# Nanobody variants against a bacterial MarR-family regulator

The target was a bacterial DNA-binding transcriptional regulator of the MarR family.

Target sequence: MAARNIRLANEAWEALSRAQALLAHELTEADIWGDLLPLEYGVLHALSNAPHGLRISELRDDALLITQPGMSRLVIRLEARGLVERGDDPDDARASRIRLTPDGLAAQQRVGAAVARHVAETMNRALDPGDLAVLRDLSSGLLASARNERAAARAAQARGRTRKPAAQKKTHVPDEDADHVEKGNTP

Starting nanobody, numbered sequentially along the chain: QVQLQESGGGLVQPGGSLRLSCAASGFTFSKYAMSWVRQAPGEGREWVSGIIPGDDITDYADSVKGRFTIARDNVKNTLYLLMDSLKSDDTAVYYCAKLLILPGMIIIFFVDSWGQGTQVTVSS

This is the structural model for those sequences.
């Protein structure tokens, strides 16, 4: 195997990171959110894909800067607004699951449609359908590689879990990963 | 242009207090989650505290809980960290961070922008 081209790889990383950050900033600033903050929409979106609901721990992703108690307080706010509700976990009576109310689903659908239109307008401004397909395929390859590395790390951690907790993730707020976070699917 | 400027650091004795400020511009401050992250000499970065927009929901690392208070002023576009009962272990460069959430993602925060940092030194 040949040595990787360090310069080209770093140039590609920087271009991707800067583009993502600027486009996400443009979306956040857009007048499409109505009464929702983007973080609130993110929670409603996650729940729209989980008809049985999600535990707080499942809502909390690899977000480096929000804890499970922080997520719990956000959920309490959304519940007070009538957008989500708590129910019993069918698999564990001691746990609860968070799910959308009808109002929460309606809000998710309304804002989700606006988000989808904004994203489409922004992406088509710069890229034709052929370019979009290439970008999707390249990005999917990066995502698959990252997921494989996480699966390997989790397998290694499971073999040694009695020795060291995964404190590394909590202290890992990397400069080199400023624009790189665990990504879900985008609409 | 996003700008984050930390200030308020300095030299303080153990048990003392400081207030850090982070002046923000170039974005709608009230829409974004913000945090404080610190880096001690020879150490990795450690998340200190975060604040979620809306009801300003706050959280803290166990190492600072009960001693530090994060706050924000959406009129002045300023993030604060009030530090009480400072210990030598709190010596670090403190950074203000602006966070993003990507649309269509469940809940992933990543640091979008950092400030230049402000030095806090706690020495007896």
């Amino acid at each position: 195997m040949a040595a990787r081209n360090i310069r080209l790889a770093n140039e590609a990383w920087e271009a991707l990171s800067r583009a993502q950050a600027l486009l996400a900033h443009e979306l956040t600033e857009a007048d499409i959110w109505g009464d929702l903050l983007p973080l609130e929409y993110g929670v409603l979106h996650a729940l729209s894909n989980a008809p049985h609901g999600l535990r707080i721990s499942e809502l909390r992703d690899d977000a480096l800067l929000i804890t499970q108690p922080g997520m719990s307080r956000l959920v309490i706010r959304l519940e007070a607004r009538g957008l989500v509700e708590r129910g019993d976990d069918p698999d564990d009576a001691r746990a609860s699951r968070i799910r959308l109310t009808p109002d929460g689903l309606a809000a998710q659908q309304r804002v989700g449609a606006a988000v989808a239109r904004h994203v489409a307008e922004t992406m088509n401004r710069a890229l034709d359908p052929g370019d979009l397909a290439v970008l999707r395929d390249l990005s999917s390859g990066l995502l698959a590689s990252a997921r494989n590395e996480r699966a390997a790390a989790r397998a290694a951690q499971a073999r040694g879990r009695t020795r060291k907790p995964a404190a590394q993730k909590k202290t890992h707020v990397p400069d080199e990963d400023a624009d790189h976070v665990e990504k879900g699917n985008t609409p | 242009q996003v700008q984050l400027q930390e200030s308020g650091g300095g030299l303080v004795q153990p048990g003392g207090s400081l207030r850090l400020s982070c002046a923000a511009s170039g974005f709608t401050f009230s829409k974004y989650a913000m945090s404080w992250v610190r880096q001690a000499p020879g150490e990795g970065r450690e998340w200190v505290s975060g604040i979620i927009p809306g009801d300003d929901i706050t959280d803290y690392a166990d190492s600072v809980k009960g001693r530090f208070t994060i706050a924000r002023d959406n009129v002045k576009n300023t993030l604060y960290l009030l530090m009480d009962s400072l210990k030598s272990d709190d010596t670090a460069v403190y950074y203000c961070a602006k966070l993003l959430i990507l649309p269509g993602m469940i809940i992933i925060f990543f640091v979008d922008s950092w400030g230049q940092g402000t030095q806090v030194t706690v020495s007896s």

All structures and binding effects described here were computed, and none was measured.

## CDR3 and the neighboring loops

The first design carried Phe27Asn/Gly104Trp. In the parent, the starting nanobody, Phe27 of CDR1 grazed target His25 and Glu29, while the backbone of Gly104 in CDR3 hydrogen-bonded to target His45. The predicted effect on binding was unfavorable. No reliable pose emerged, though tryptophan may have crowded a closely approaching backbone.

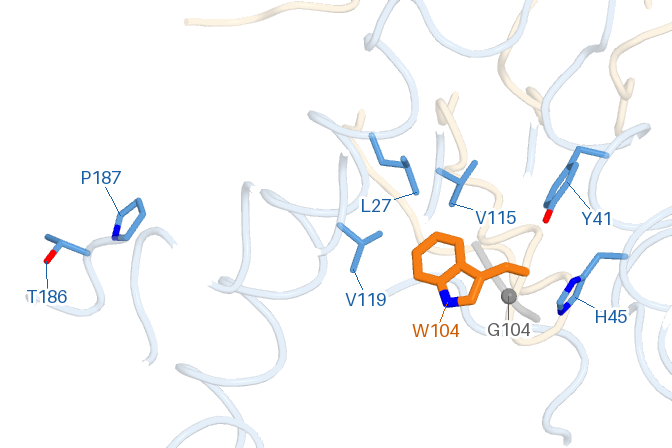
Gly104Trp near target Tyr41 and His45, with the old residue gray, the new one orange and target residues blue. These views use one predicted model apiece and draw its polar contacts as dashes; the text follows the consensus of the predictions, so the two can differ.

Ile52Met/Leu102Asp/Ile107His changed three aliphatic residues. Ile52 in CDR2 had rested on target Leu39 and Ile66, Leu102 on target Gln20, and Ile107 on target Leu39 and Val43. The prediction was for probably looser binding than the parent's. The new contacts were uncertain, but polar replacements could have weakened the hydrophobic packing.

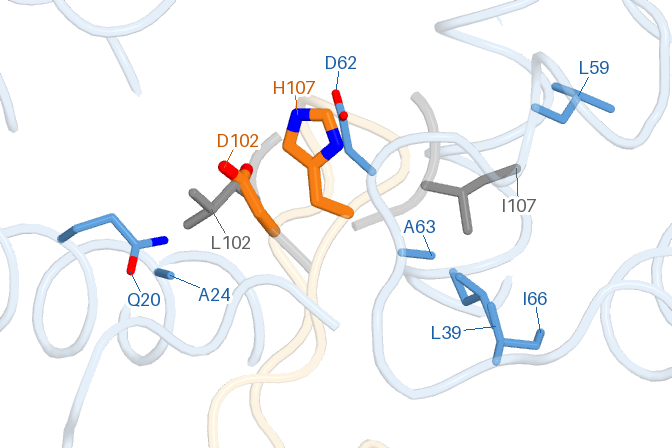
Ile107His and Leu102Asp with target Gln20, Leu39 and Ile66.

Asp59Ser/Pro103Met replaced a CDR2 aspartate that touched and hydrogen-bonded to target Thr67, and a CDR3 proline lying against target Leu27. Against the parent, it was predicted weaker. Without a dependable pose, I can only suggest that serine reached less far or that losing proline loosened the loop.

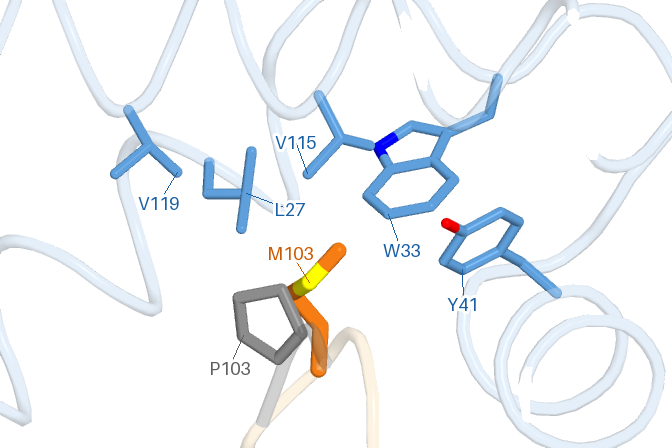
Pro103Met near target Leu27, Trp33 and Tyr41.

## Around target Thr67 and Arg73

Ile57Leu/Asp59Ile altered the same aspartate along with Ile57, which leaned on target Arg73 and Leu74. The computed effect was unfavorable, and the binder could not be placed reliably. An isoleucine side chain cannot hydrogen-bond to target Thr67, which may have contributed.

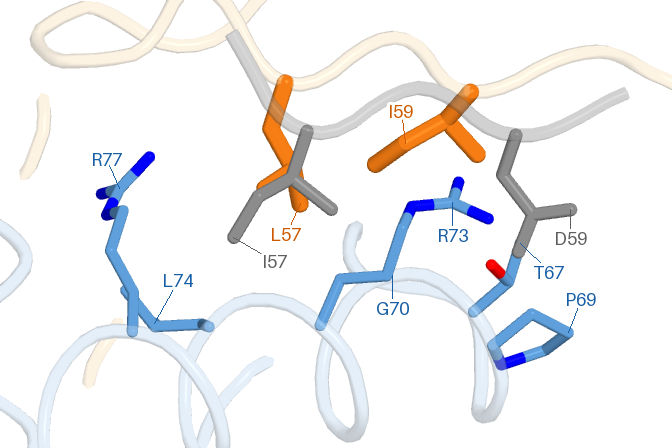
Ile57Leu and Asp59Ile beside target Thr67, Arg73 and Leu74.

Asp59Trp/Phe109Met exchanged Asp59 together with Phe109 of CDR3, whose ring sat against target Leu39, Ala63 and Ile66. Modelled binding was probably looser than the parent's. The geometry was unresolved, although an indole seems an awkward substitute for a small polar group.

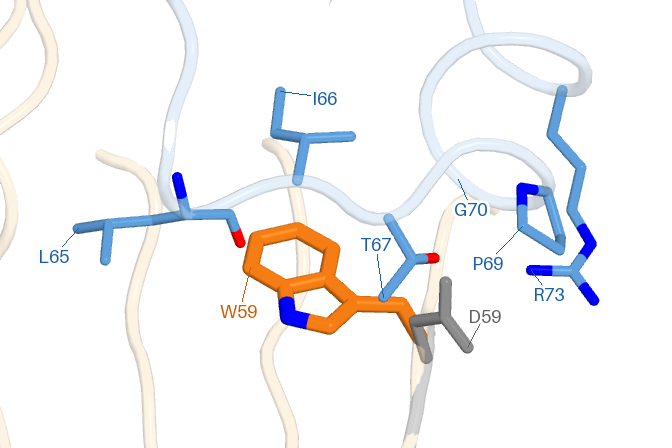
Asp59Trp near target Thr67, Gly70 and Arg73.

In Tyr32Asn/Ile57Arg, the outgoing CDR1 tyrosine had hydrogen-bonded to target His25 and Glu29 and covered target Thr28, while Ile57 had met target Arg73 and Leu74. This design was predicted weaker than the parent and gave no trustworthy pose. Asparagine may have been too short, or arginine repelled by target Arg73 and Arg77.

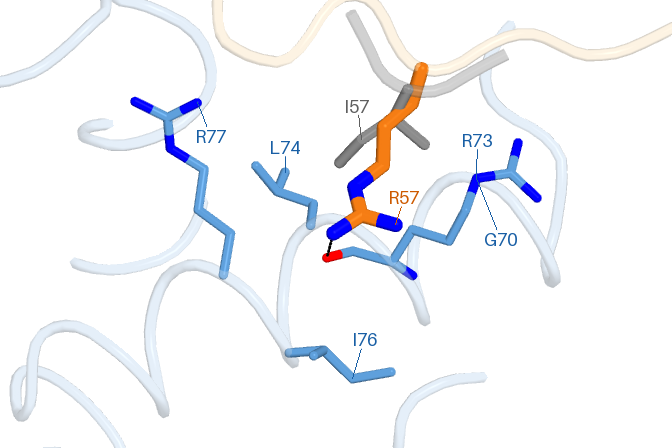
Ile57Arg among target Arg73, Leu74 and Arg77.

## The target Leu39 patch and its rim

Lys31Gln/Leu102Tyr/Ile107Ser replaced a CDR1 lysine that lay on target Thr28 and bonded to its backbone, plus the CDR3 residues touching target Gln20, Leu39 and Val43. Its predicted effect was unfavorable. The contacts could not be assigned, but serine would plausibly cover less hydrophobic surface than isoleucine.

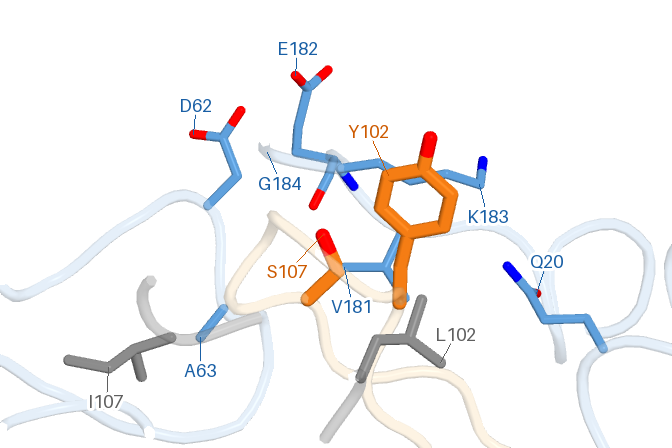
Ile107Ser and Leu102Tyr laid onto the parent's pose, with target Gln20, Asp62 and Ala63.

Phe109Ser alone removed the ring from target Leu39, Ala63 and Ile66. In the prediction it was probably indistinguishable from the parent, which was retained. The pose shifted, Ser109 just brushed target Leu65 and Lys183, and binder Ile101 left target Leu39. The ring was apparently dispensable, though the contacts did not show what offset these losses.

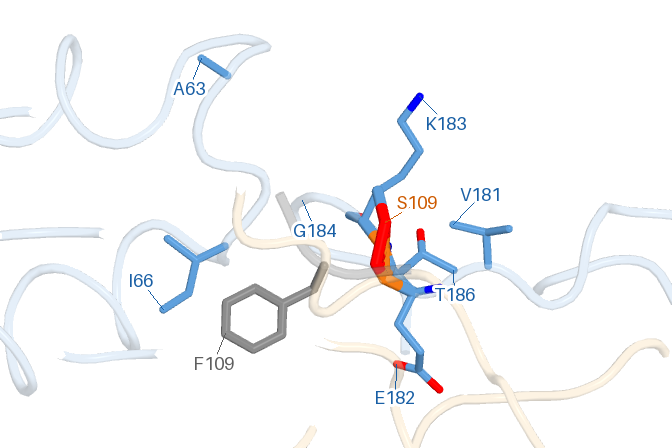
Phe109Ser near target Ala63, Ile66 and Lys183.

Ile52Thr/Ile57Trp/Pro103Leu changed the residues lying, respectively, on target Leu39 and Ile66, on Arg73 and Leu74, and on Leu27. Compared with the parent, computed binding was weaker. With three simultaneous changes of shape and no settled pose, the cause remained open.

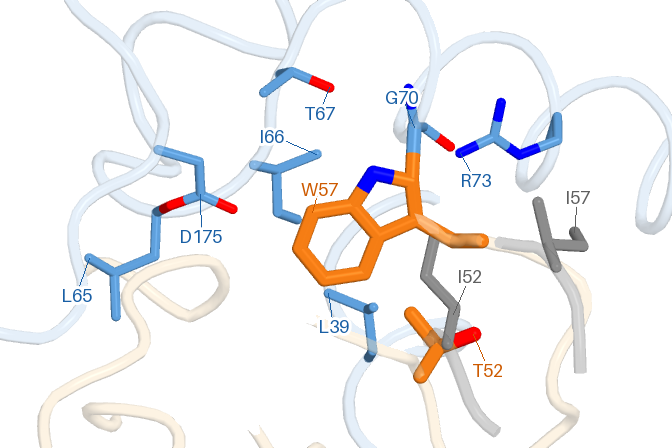
Ile57Trp and Ile52Thr with target Leu39, Ile66 and Arg73.

Lys31Met removed the amine from the side chain that had bonded to the backbone of target Thr28. The predicted effect was about nil, and the mutation was not kept. In a shifted pose, Met31 settled on target Leu37 and Pro38, while binder Ile52 lost target Ile66. The new hydrophobic contacts may have roughly paid for those lost.

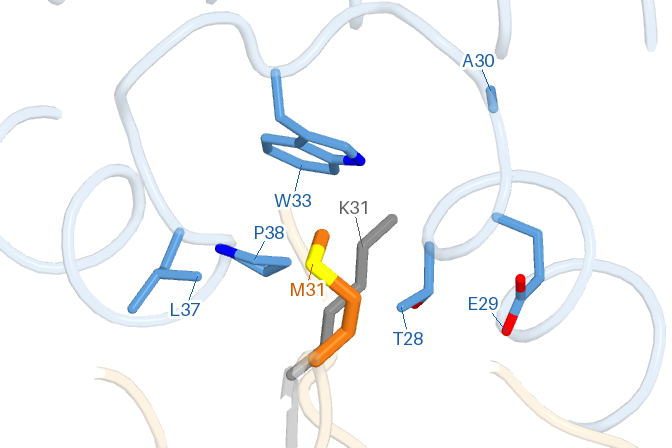
Lys31Met with target Thr28, Leu37 and Pro38.

Ile52Val/Phe109Arg altered two residues that shared target Leu39 and Ile66. It was modelled as probably looser than the parent, with no convincing placement. Since serine had been tolerated at 109, I would suspect the added charge or the shorter residue at 52 before the missing ring.

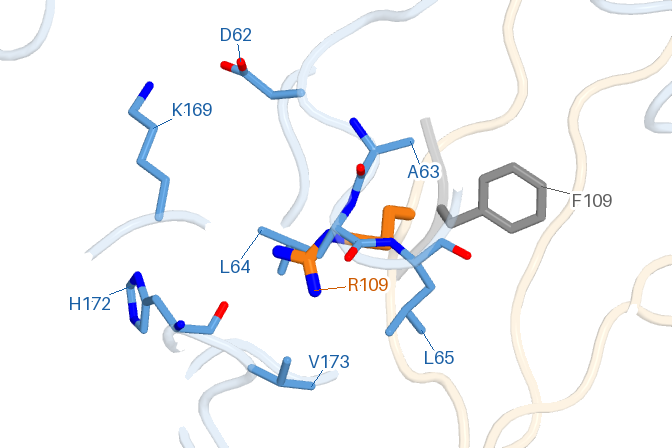
Phe109Arg laid onto the parent's pose, near target Asp62, Ala63 and Leu65.

## Target Asp61 and Arg77

Ile108Arg changed a CDR3 residue that had no persistent contact with the target. Against the parent, still the starting sequence, it was predicted far stronger and became the new parent. Arg108 only skimmed target Asp61 and Asp62, but the pose shifted. Binder Trp47 met target Thr171, binder Met105 met target Asn49, and the backbone of binder Pro53 bonded to target Arg77. Attraction to the acidic loop may have helped reseat the nanobody.

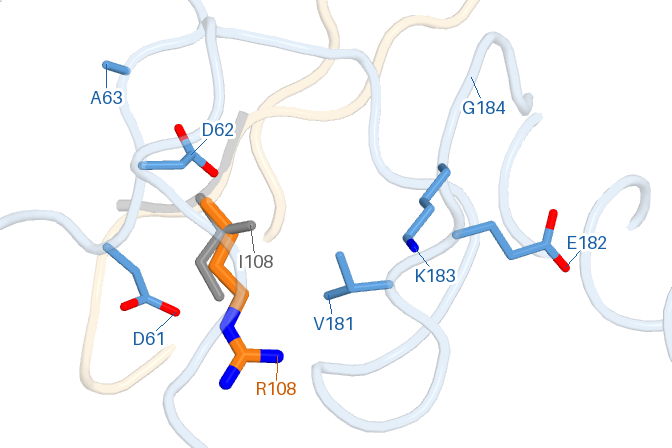
Ile108Arg beside target Asp61 and Asp62.

Pro53Ala/Ile106Val trimmed both CDR2 and CDR3. Pro53 had touched target Leu37 besides bonding to Arg77, and Ile106 had lain against target Arg60 and Asp61. The computed effect was favorable, and both mutations were carried forward. Ala53 kept the backbone bond and Val106 kept target Asp61. Binder Asp56 gained a salt bridge to target Arg77 as binder Asp55 stopped packing there, and binder Leu100 reached target His25. Removing proline perhaps let CDR2 adjust, but neither mutation was tested alone.

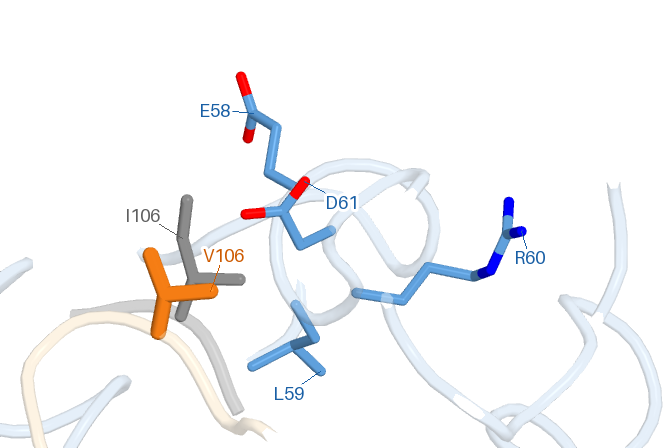
Ile106Val near target Arg60 and Asp61.

## From target His25 to Pro38

Tyr32Thr/Phe110Tyr changed two aromatics. Tyr32 had lain across target His25, Thr28 and Glu29, hydrogen-bonding to the histidine and glutamate, whereas Phe110 hardly reached target His180. Predicted binding was probably far looser than the parent's. Thr32 only grazed target Glu29, and Tyr110 stayed marginal. Binder Lys31 gave up target Thr28 and Glu29 for Leu37. The disruption in CDR1 points to losing Tyr32, although the pairing prevents a firm attribution.

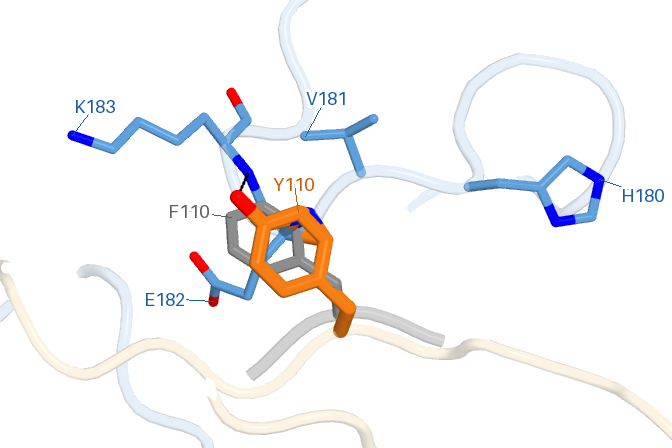
Phe110Tyr near target His180 and Val181.

Gly54Ile/Asp56Ala replaced a CDR2 glycine in faint contact with target Leu37 and Arg77, and the aspartate paired with that arginine. The predicted effect was strongly unfavorable. Ile54 gained packing against target Leu37, but Ala56 made no lasting contact. The lost salt bridge is a likely cause, though the loop may also have needed glycine's flexibility.

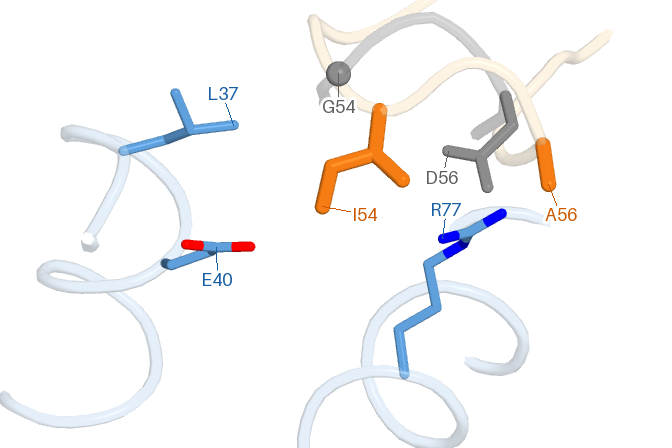
Gly54Ile and Asp56Ala with target Leu37, Glu40 and Arg77.

Lys31Met was then made in the current parent, where the lysine rested on target Thr28 and bonded to the target backbone at Thr28, Glu29 and Ala30. Against this parent it was predicted weaker and was set aside. Met31 lay on target Trp33 and Pro38, and binder Asp59 lost its salt bridge to target Arg73. The lysine was more extensively bonded than in the starting design, so presumably cost more to replace.

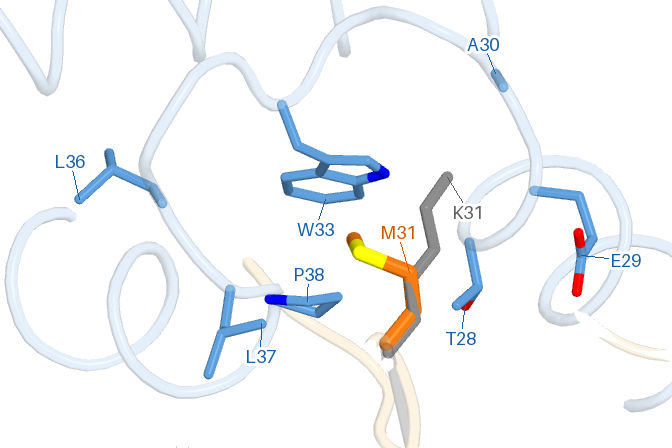
Lys31Met with target Thr28, Trp33 and Pro38.

Ser30Arg/Lys31Met/Phe109Ser replaced that same lysine along with Ser30, which brushed target Leu37, and Phe109, now against target Leu39, Leu65 and Ile66. It was modelled as probably tighter than the parent, and all three mutations were kept. Arg30 remained at the fringe of target Leu37, while Met31 nestled against target Trp33, Leu37 and Pro38. Ser109 touched target Leu64 and hydrogen-bonded to the backbone of target Leu65, and binder Ile101 gained target Pro38. Neither Lys31Met nor, in an earlier parent, Phe109Ser had helped alone, so the gain may reflect the combination, the changed background or Arg30.

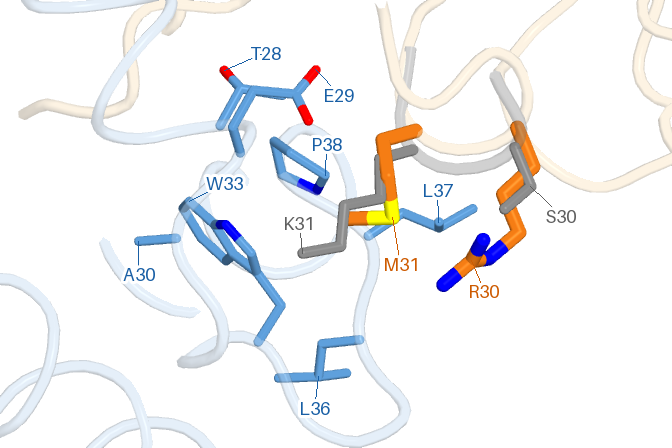
Lys31Met and Ser30Arg near target Trp33, Leu37 and Pro38.

## The interface as a whole

The best design carried Ser30Arg/Lys31Met/Pro53Ala/Ile106Val/Ile108Arg/Phe109Ser. Its interface was confidently modelled, and its predicted binding was far better than the starting nanobody's.

Its sequence was: QVQLQESGGGLVQPGGSLRLSCAASGFTFRMYAMSWVRQAPGEGREWVSGIIAGDDITDYADSVKGRFTIARDNVKNTLYLLMDSLKSDDTAVYYCAKLLILPGMVIRSFVDSWGQGTQVTVSS

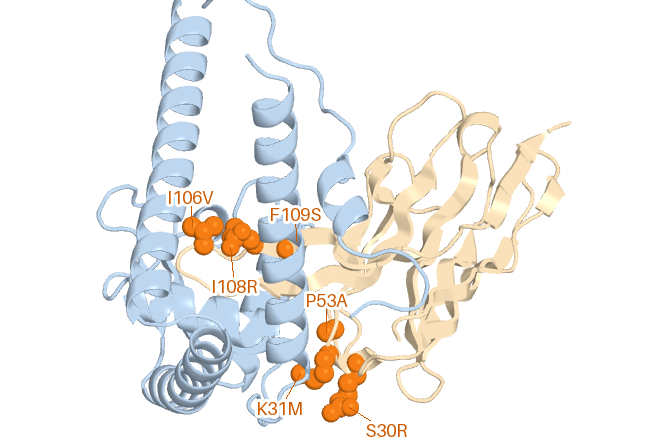
The whole final complex, with the target pale blue, the binder pale orange and side chains differing from the start as orange spheres.

The predictions favor a hydrophobic center flanked by matched charges. Binder Ile52, Ile101 and Ile107 covered the patch around target Leu39, Val43 and Ile66, and Ile57 lay along target Arg73 and Leu74. Acidic residues at binder 56 and 59 suited target Arg77 and Arg73. Arginine at binder 108, near target Asp61 and Asp62, gave the only gain traceable to a single mutation.

In CDR1, the predictions favor tyrosine at 32, offering both a ring and a hydroxyl to the target helix bearing His25 and Glu29. Methionine at binder 31 and serine at 109 were favored only together with Arg30, and the smaller Ala53 and Val106 were assessed only as a pair.

They argue against shrinking binder Tyr32, removing the charge from Asp56 or Asp59, putting bulk at Gly54 or Gly104, making Ile107 polar, or replacing Ile52, Ile57, Leu102 or Pro103. Each of these cautions rests on designs with several mutations, so the share belonging to any one position remains uncertain.